The target is the transposon-transfer assisting protein from Eubacteriales.

Target sequence: MAKIQFEQDEYLTMAMFEDKTRTKTMQGMRECLQFIKEDQELTEIVKSTIRKMKSITDEEFKAIDLAPYKQEEGES

Starting antibody Fv, numbered sequentially along each chain: VH: QVQLQQPGAELVKPGASVRLSCKASGYSLKNRAIYWVRQRPGQGLQSIGGILTDSGATNFNERFKTKATLTVDKSSSIAYLQLNSLTSEDSAVYYCTRNDYDDDDKLVGYWGQGTLVTVSA VL: DIQMTQTTSSLSASLGDRVTISCRASQDIEDYLNWYQQKPDGTVKLLIYYANELGSGVSSRFSGSGSGTDYSLTIKNLEQEDIATYFCQQDSEGPRTFGGGTKLEIK

Here is the predicted structure of the unmutated complex.
Amino acid sequence: MAKIQFEQDEYLTMAMFEDKTRTKTMQGMRECLQFIKEDQELTEIVKSTIRKMKSITDEEFKAIDLAPYKQEEGES
Amino acid sequence: QVQLQQPGAELVKPGASVRLSCKASGYSLKNRAIYWVRQRPGQGLQSIGGILTDSGATNFNERFKTKATLTVDKSSSIAYLQLNSLTSEDSAVYYCTRNDYDDDDKLVGYWGQGTLVTVSA
Amino acid sequence: DIQMTQTTSSLSASLGDRVTISCRASQDIEDYLNWYQQKPDGTVKLLIYYANELGSGVSSRFSGSGSGTDYSLTIKNLEQEDIATYFCQQDSEGPRTFGGGTKLEIK
């Protein structure tokens, strides 16, 4: 398998849920997924992110630079 | 170290409501839920529902949708289960629980000691 | 809600035995299946998560298997401390649901 590439909204998702490890980050996504009411678009983005994260290693996850995707939680 | 603290017992009358507390001690991680489980005497574990501690979003097992309400006080780290219109069928032990990974990337189940609710005239 | 079924409610076995407990889901749960042990005193412990991963501090005498809708917990070399009720639970789709439990007794 070639290197897994994430879509921009998937990188944003990883940045939003970023925790100390790949497994802890996925756990946060998994738990939130069970509470997303009828938002089909968001549900599909989160599920796709989890699938891709399951297919990479902890080292590959740690190498991802999420800083560009971490924005202040201000509304603009 | 996550700990979930619950009061030991509540005695209530039929038709009343009760609010059960679950205080999380230790540092609470964002994007995590608290789940509630009922166990009647001699019966199995029944999931009631869960609540995300950050947003307050909830889900409920169908049989509890009108019986139960879940809330969280973020400032005190206390989750609440409110049970309405109690009958003797609601007499049970009620647990709060959460799962999270430890430092060795192994999942741990954290459970409160449970609150025994007795519904008696 | 996803229904979880454990058709065997009670099981008797001897020390040293190998026992297997079955669990069936009403739909594909994609290996998001946990197993819990509840001792007679009420204490609950996570044994297996993600169908076959050992929980923290859990003996390798326990193992999980299965996929799709059919899952199993195996206990090798049964010991006295294994007297308990065993529950499967799915995390594939909210809300969480448990199986009805299988009580293990030593004869």

All structures and binding outcomes here are computational predictions, not assay results.

## Mutant 1

Consider heavy Arg32Thr and Gly50Asp with light Tyr32Ser, which sharply worsened predicted binding. No reliable pose emerged. In the parent sequence, heavy Arg32 formed a salt bridge with target Asp19, heavy Gly50 grazed target Phe35, and light Tyr32 leaned on target Arg30. Any of the three mutations could have been responsible.

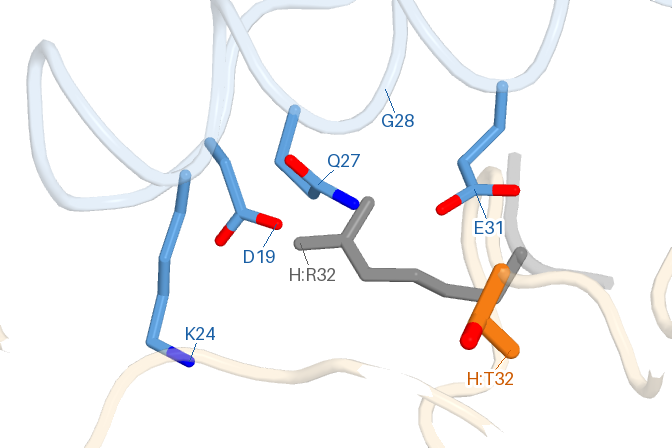
Heavy Arg32Thr near target Asp19, Lys24 and Gln27, with the old side chain gray, the new one orange and target residues blue. Here and below, any dashes link polar atoms that lie close in one sampled model; the discussion ignores those that don't recur across predictions.

## Mutant 2

With heavy Asn59His and light Tyr32Ala, predicted affinity fell below that of the parent sequence. Heavy His59, in CDR-H2, still met target Phe35 but lost the asparagine's hydrogen bond to the backbone of target Gln34. Light Ala32 no longer reached target Arg30. Both losses plausibly mattered.

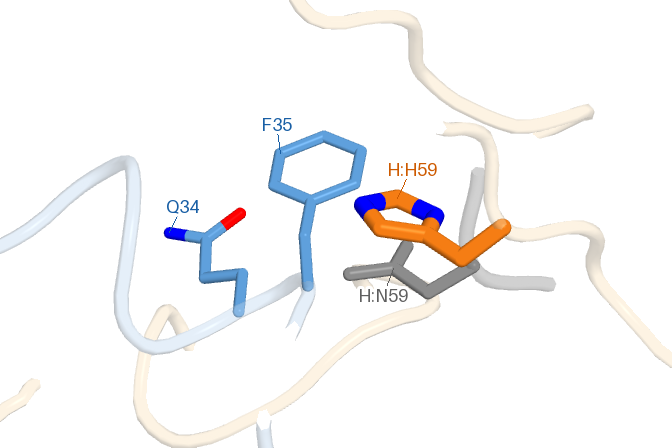
Heavy Asn59His beside target Gln34 and Phe35.

## Mutant 3

For heavy Leu29Tyr and Gly50Phe, the binding outlook was strongly negative, and the complex could not be modelled with confidence. Heavy Leu29 had made no lasting target contact. A ring replacing heavy Gly50 may have crowded the space beside target Phe35.

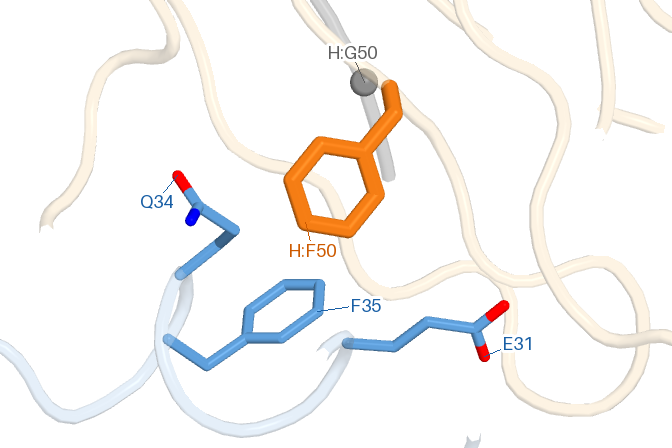
Heavy Gly50Phe near target Glu31, Gln34 and Phe35.

## Mutant 4

Consider heavy Asn31Tyr and Gly50Arg with light Ser92Pro. Relative to the parent sequence, predicted affinity was far lower, with no dependable pose. Heavy Asn31 had rested on target Phe17, while light Ser92 had no stable contact. Acidic, aromatic and basic replacements for heavy Gly50 had now all accompanied large losses, suggesting little room there, though none was tested alone.

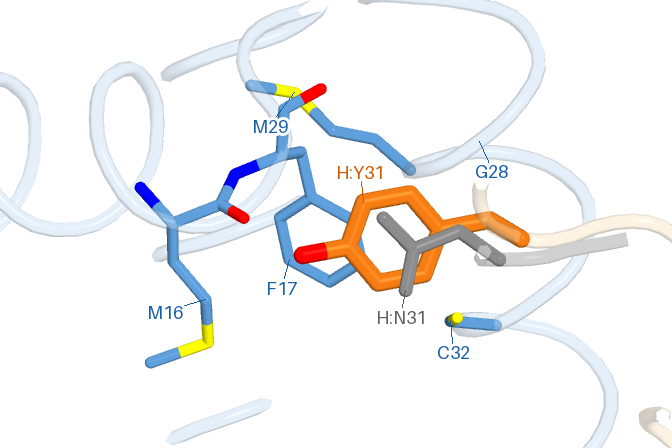
Heavy Asn31Tyr, laid onto the parent pose, near target Met16, Phe17 and Cys32.

## Mutant 5

Heavy Thr58Met with light Gly94Tyr was a predicted loss for binding. Heavy Met58 stayed peripheral, while light Tyr94 settled against target Gln34 and Lys37, and the surrounding CDR-L3 backbone gained hydrogen bonds to that glutamine. These added contacts do not explain the decline.

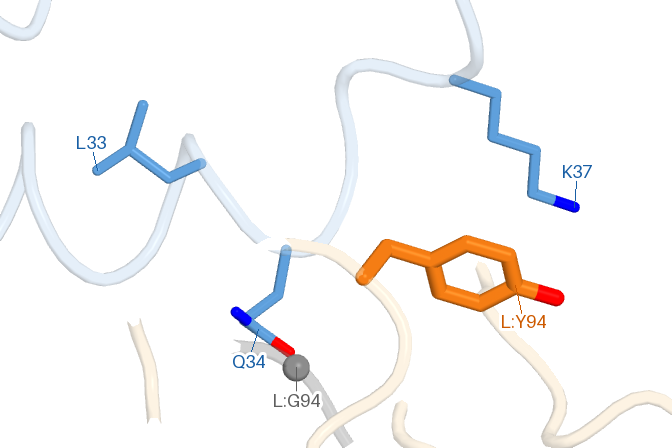
Light Gly94Tyr beside target Leu33, Gln34 and Lys37.

## Mutant 6

Consider heavy Ala33Asn and light Asp91Asn, which greatly weakened modelled binding and left the pose uncertain. Heavy Ala33 had nestled against target Phe35, its backbone hydrogen-bonded to target Glu31, so a larger polar group may have fitted poorly. Light Asp91 had only brushed target Gln34.

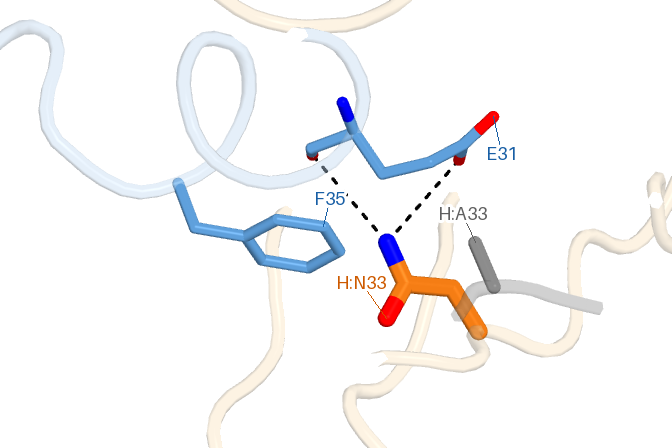
Heavy Ala33Asn near target Glu31 and Phe35.

## Mutant 7

Under heavy Arg32Leu and Thr58Tyr, computed affinity diminished. Heavy Leu32 gave up the arginine's salt bridge to target Asp19 and its hydrogen bond to the backbone of target Lys24, neither of which a hydrocarbon side chain can make. Heavy Tyr58, like threonine, only skimmed target Phe35.

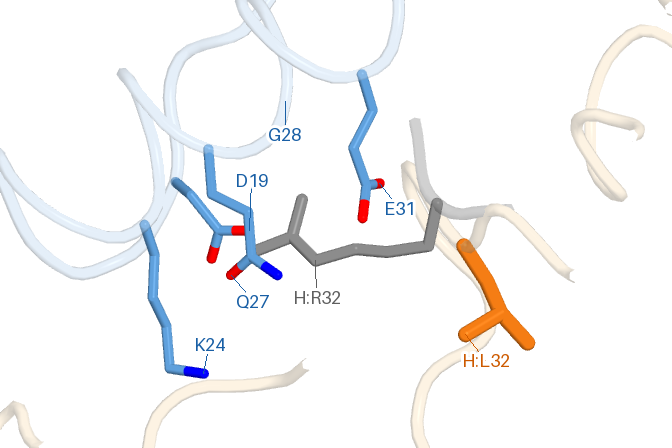
Heavy Arg32Leu near target Asp19, Lys24 and Glu31.

## Mutant 8

For heavy Tyr35His and Asn99Arg, the binding outlook was positive. Heavy His35 hydrogen-bonded to target Gln34, which the tyrosine had merely grazed. Heavy Arg99 made little contact itself, but light Arg96 gained a salt bridge to target Glu31 and a hydrogen bond to target Gln34. This polar network may have outweighed the lost contact between light Tyr32 and target Arg30. The mutant became the parent sequence.

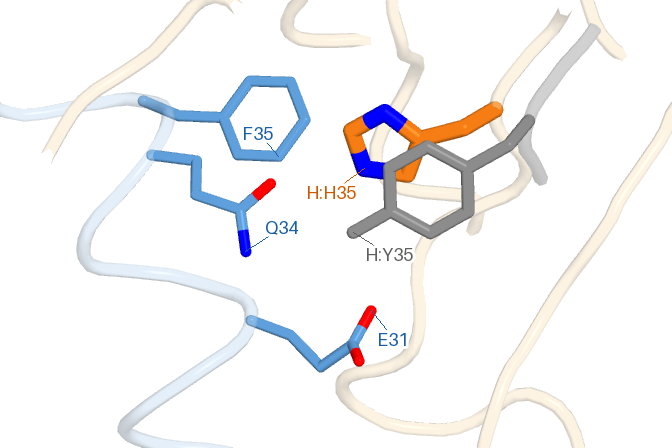
Heavy Tyr35His beside target Glu31, Gln34 and Phe35.

## Mutant 9

Consider heavy Asn31Phe and Tyr101Val. Together they raised predicted affinity. Heavy Phe31 extended beyond target Phe17 to Met16, Gly28 and Cys32, a nonpolar patch well suited to an aromatic ring. In CDR-H3, heavy Val101 lay against target Thr23, Lys24 and Gln27 without the tyrosine's hydrogen bonds.

Heavy Arg32 also lost its salt bridge to target Asp19, so broader packing apparently compensated for fewer polar contacts. Both mutations were carried forward.

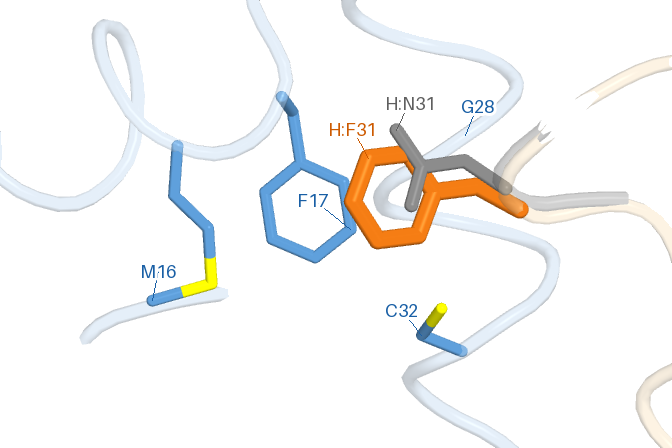
Heavy Asn31Phe beside target Met16, Phe17, Gly28 and Cys32.

## Mutant 10

Heavy Arg32Gln with Val101Phe was a computed setback for binding. Heavy Gln32 no longer packed against target Gln27 and Glu31, and the bulkier heavy Phe101 reached only the same residues as valine. Nearby, heavy Asp105 lost its hydrogen bond to target Thr21, perhaps because the loop shifted.

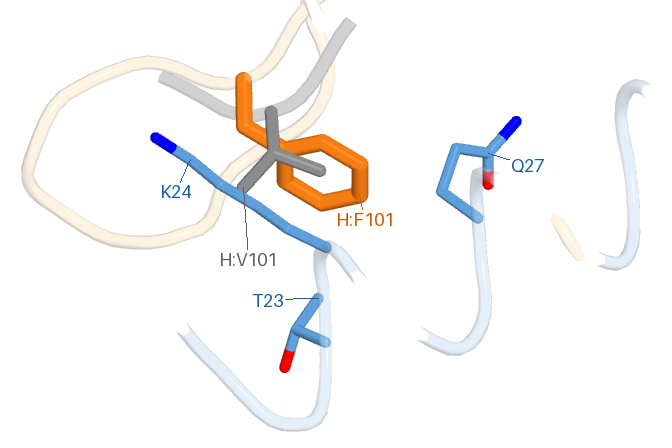
Heavy Val101Phe beside target Thr23, Lys24 and Gln27.

## Mutant 11

Consider heavy Leu52Val and light Asn52Trp, which worsened predicted binding. The shorter heavy Val52 kept target Phe35 but no longer reached target Cys32, probably leaving that surface less well covered. Light Trp52, for all its size, touched target Lys54 only faintly, as asparagine had.

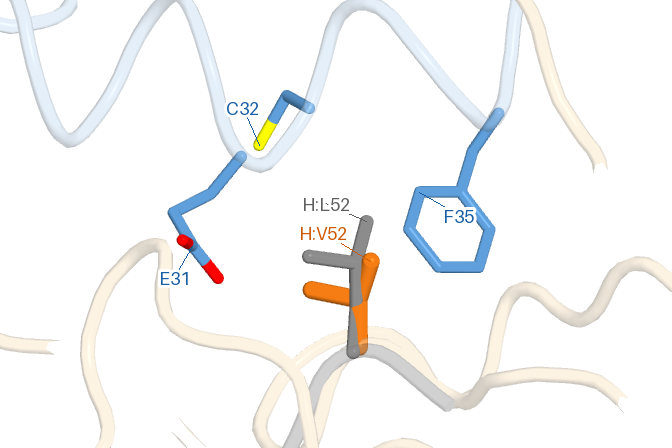
Heavy Leu52Val near target Cys32 and Phe35.

## Mutant 12

With heavy Arg32Lys, Ala33Glu and Asp105Tyr, modelled affinity dropped steeply. Heavy Lys32 lost steady contact with the target, and heavy Tyr105 forfeited hydrogen bonds to target Thr21 and Thr23. Heavy Glu33 placed a negative charge beside target Glu31, a likely repulsion, and lacked the alanine's backbone hydrogen bond to it.

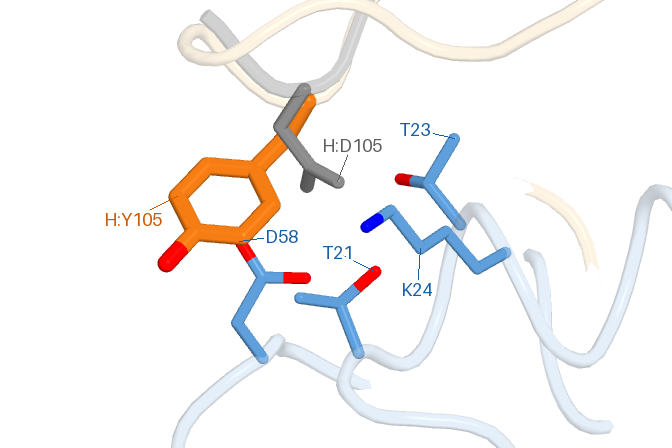
Heavy Asp105Tyr near target Thr21, Thr23 and Asp58.

## Mutant 13

For heavy His35Tyr and Leu107Pro with light Ser92Ala, the binding outlook was negative. The restored heavy Tyr35 still hydrogen-bonded to target Gln34, so the cost may have lain elsewhere. Heavy Pro107 lost contact with target Gln27, and light Ala92 lacked the hydroxyl that had bonded to target Lys47.

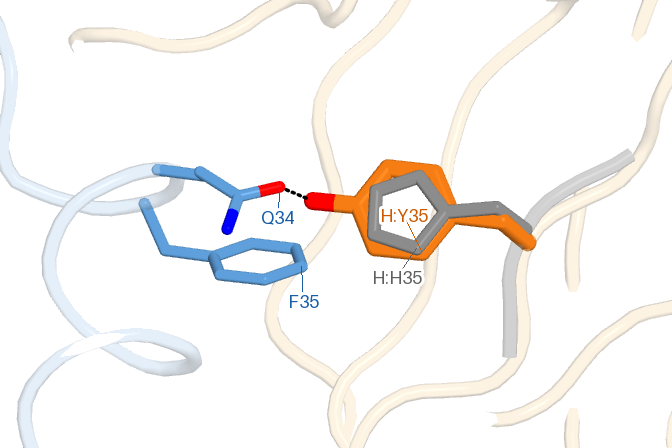
Heavy His35Tyr beside target Gln34 and Phe35.

## Mutant 14

Consider heavy Asp54Ser and Leu107Val with light Asp91Glu. Predicted affinity rose, and all three were kept. Heavy position 54 remained off the target, heavy Val107 loosened its contact with target Gln27, and light Glu91 lay against target Gln34 without the former hydrogen bond.

The benefit may have been indirect: heavy Arg99 now packed against target Gln27, light Tyr50 met target Ile50, and light Asn52 hydrogen-bonded to target Lys54.

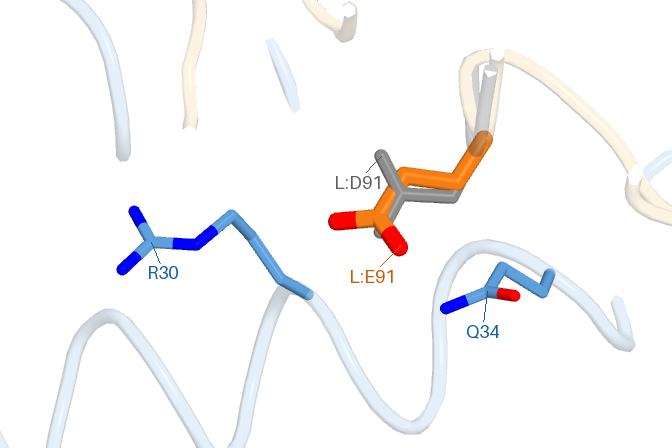
Light Asp91Glu near target Arg30 and Gln34.

## Mutant 15

Heavy Ser28Asn and Val101Ala with light Tyr32Phe were roughly binding-neutral in the prediction, so the parent sequence stayed. Light Phe32 preserved the tyrosine's packing against target Arg30, Leu33, Lys47 and Ile50, suggesting that the ring mattered more than the hydroxyl. Heavy Asn28 was out of contact, and heavy Ala101 retained only target Lys24. Heavy Arg32 regained its salt bridge to target Asp19, perhaps offsetting lost light-chain contacts with target Gln34.

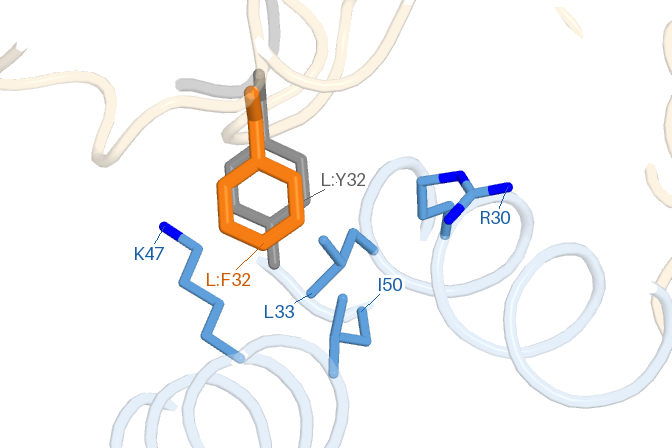
Light Tyr32Phe beside target Arg30, Leu33, Lys47 and Ile50.

## What the target wants

The best design was mutant 14, with a confidently modelled interface and far better predicted binding than the start. It carried heavy Asn31Phe, Tyr35His, Asp54Ser, Asn99Arg, Tyr101Val and Leu107Val, plus light Asp91Glu.

Final sequence: VH: QVQLQQPGAELVKPGASVRLSCKASGYSLKFRAIHWVRQRPGQGLQSIGGILTSSGATNFNERFKTKATLTVDKSSSIAYLQLNSLTSEDSAVYYCTRRDVDDDDKVVGYWGQGTLVTVSA VL: DIQMTQTTSSLSASLGDRVTISCRASQDIEDYLNWYQQKPDGTVKLLIYYANELGSGVSSRFSGSGSGTDYSLTIKNLEQEDIATYFCQQESEGPRTFGGGTKLEIK

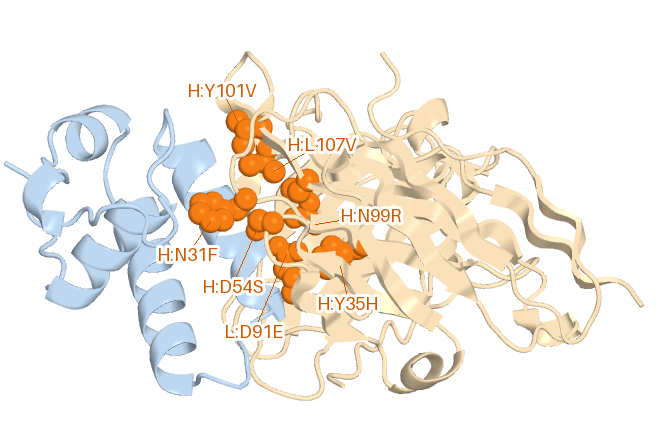
The final complex, with the target pale blue, the binder pale orange and side chains that differ from the start as orange spheres.

Since mutations always came in groups, individual preferences are inferences. The predictions favor nonpolar cover for target Phe17, Cys32 and Phe35, supplied by an aromatic ring at heavy 31, alanine at heavy 33 and leucine at heavy 52. They also favor a compact side chain at heavy 101, against target Thr23, Lys24 and Gln27, and a ring at light 32.

Polar partners completed the modelled interface. Heavy Asn59 and light Arg96 hydrogen-bonded to target Gln34, heavy Asp105 to target Thr21 and Thr23, and light Ser92 to target Lys47. Light Glu30, Glu53 and Glu93 paired with target Lys47, Lys54 and Lys37, respectively.

The predictions argue against enlarging heavy Gly50 or Ala33, placing an acid at heavy 33 beside target Glu31, or shortening heavy Leu52. They also favor keeping heavy Arg32: although its salt bridge proved dispensable, every mutant that replaced it fared worse.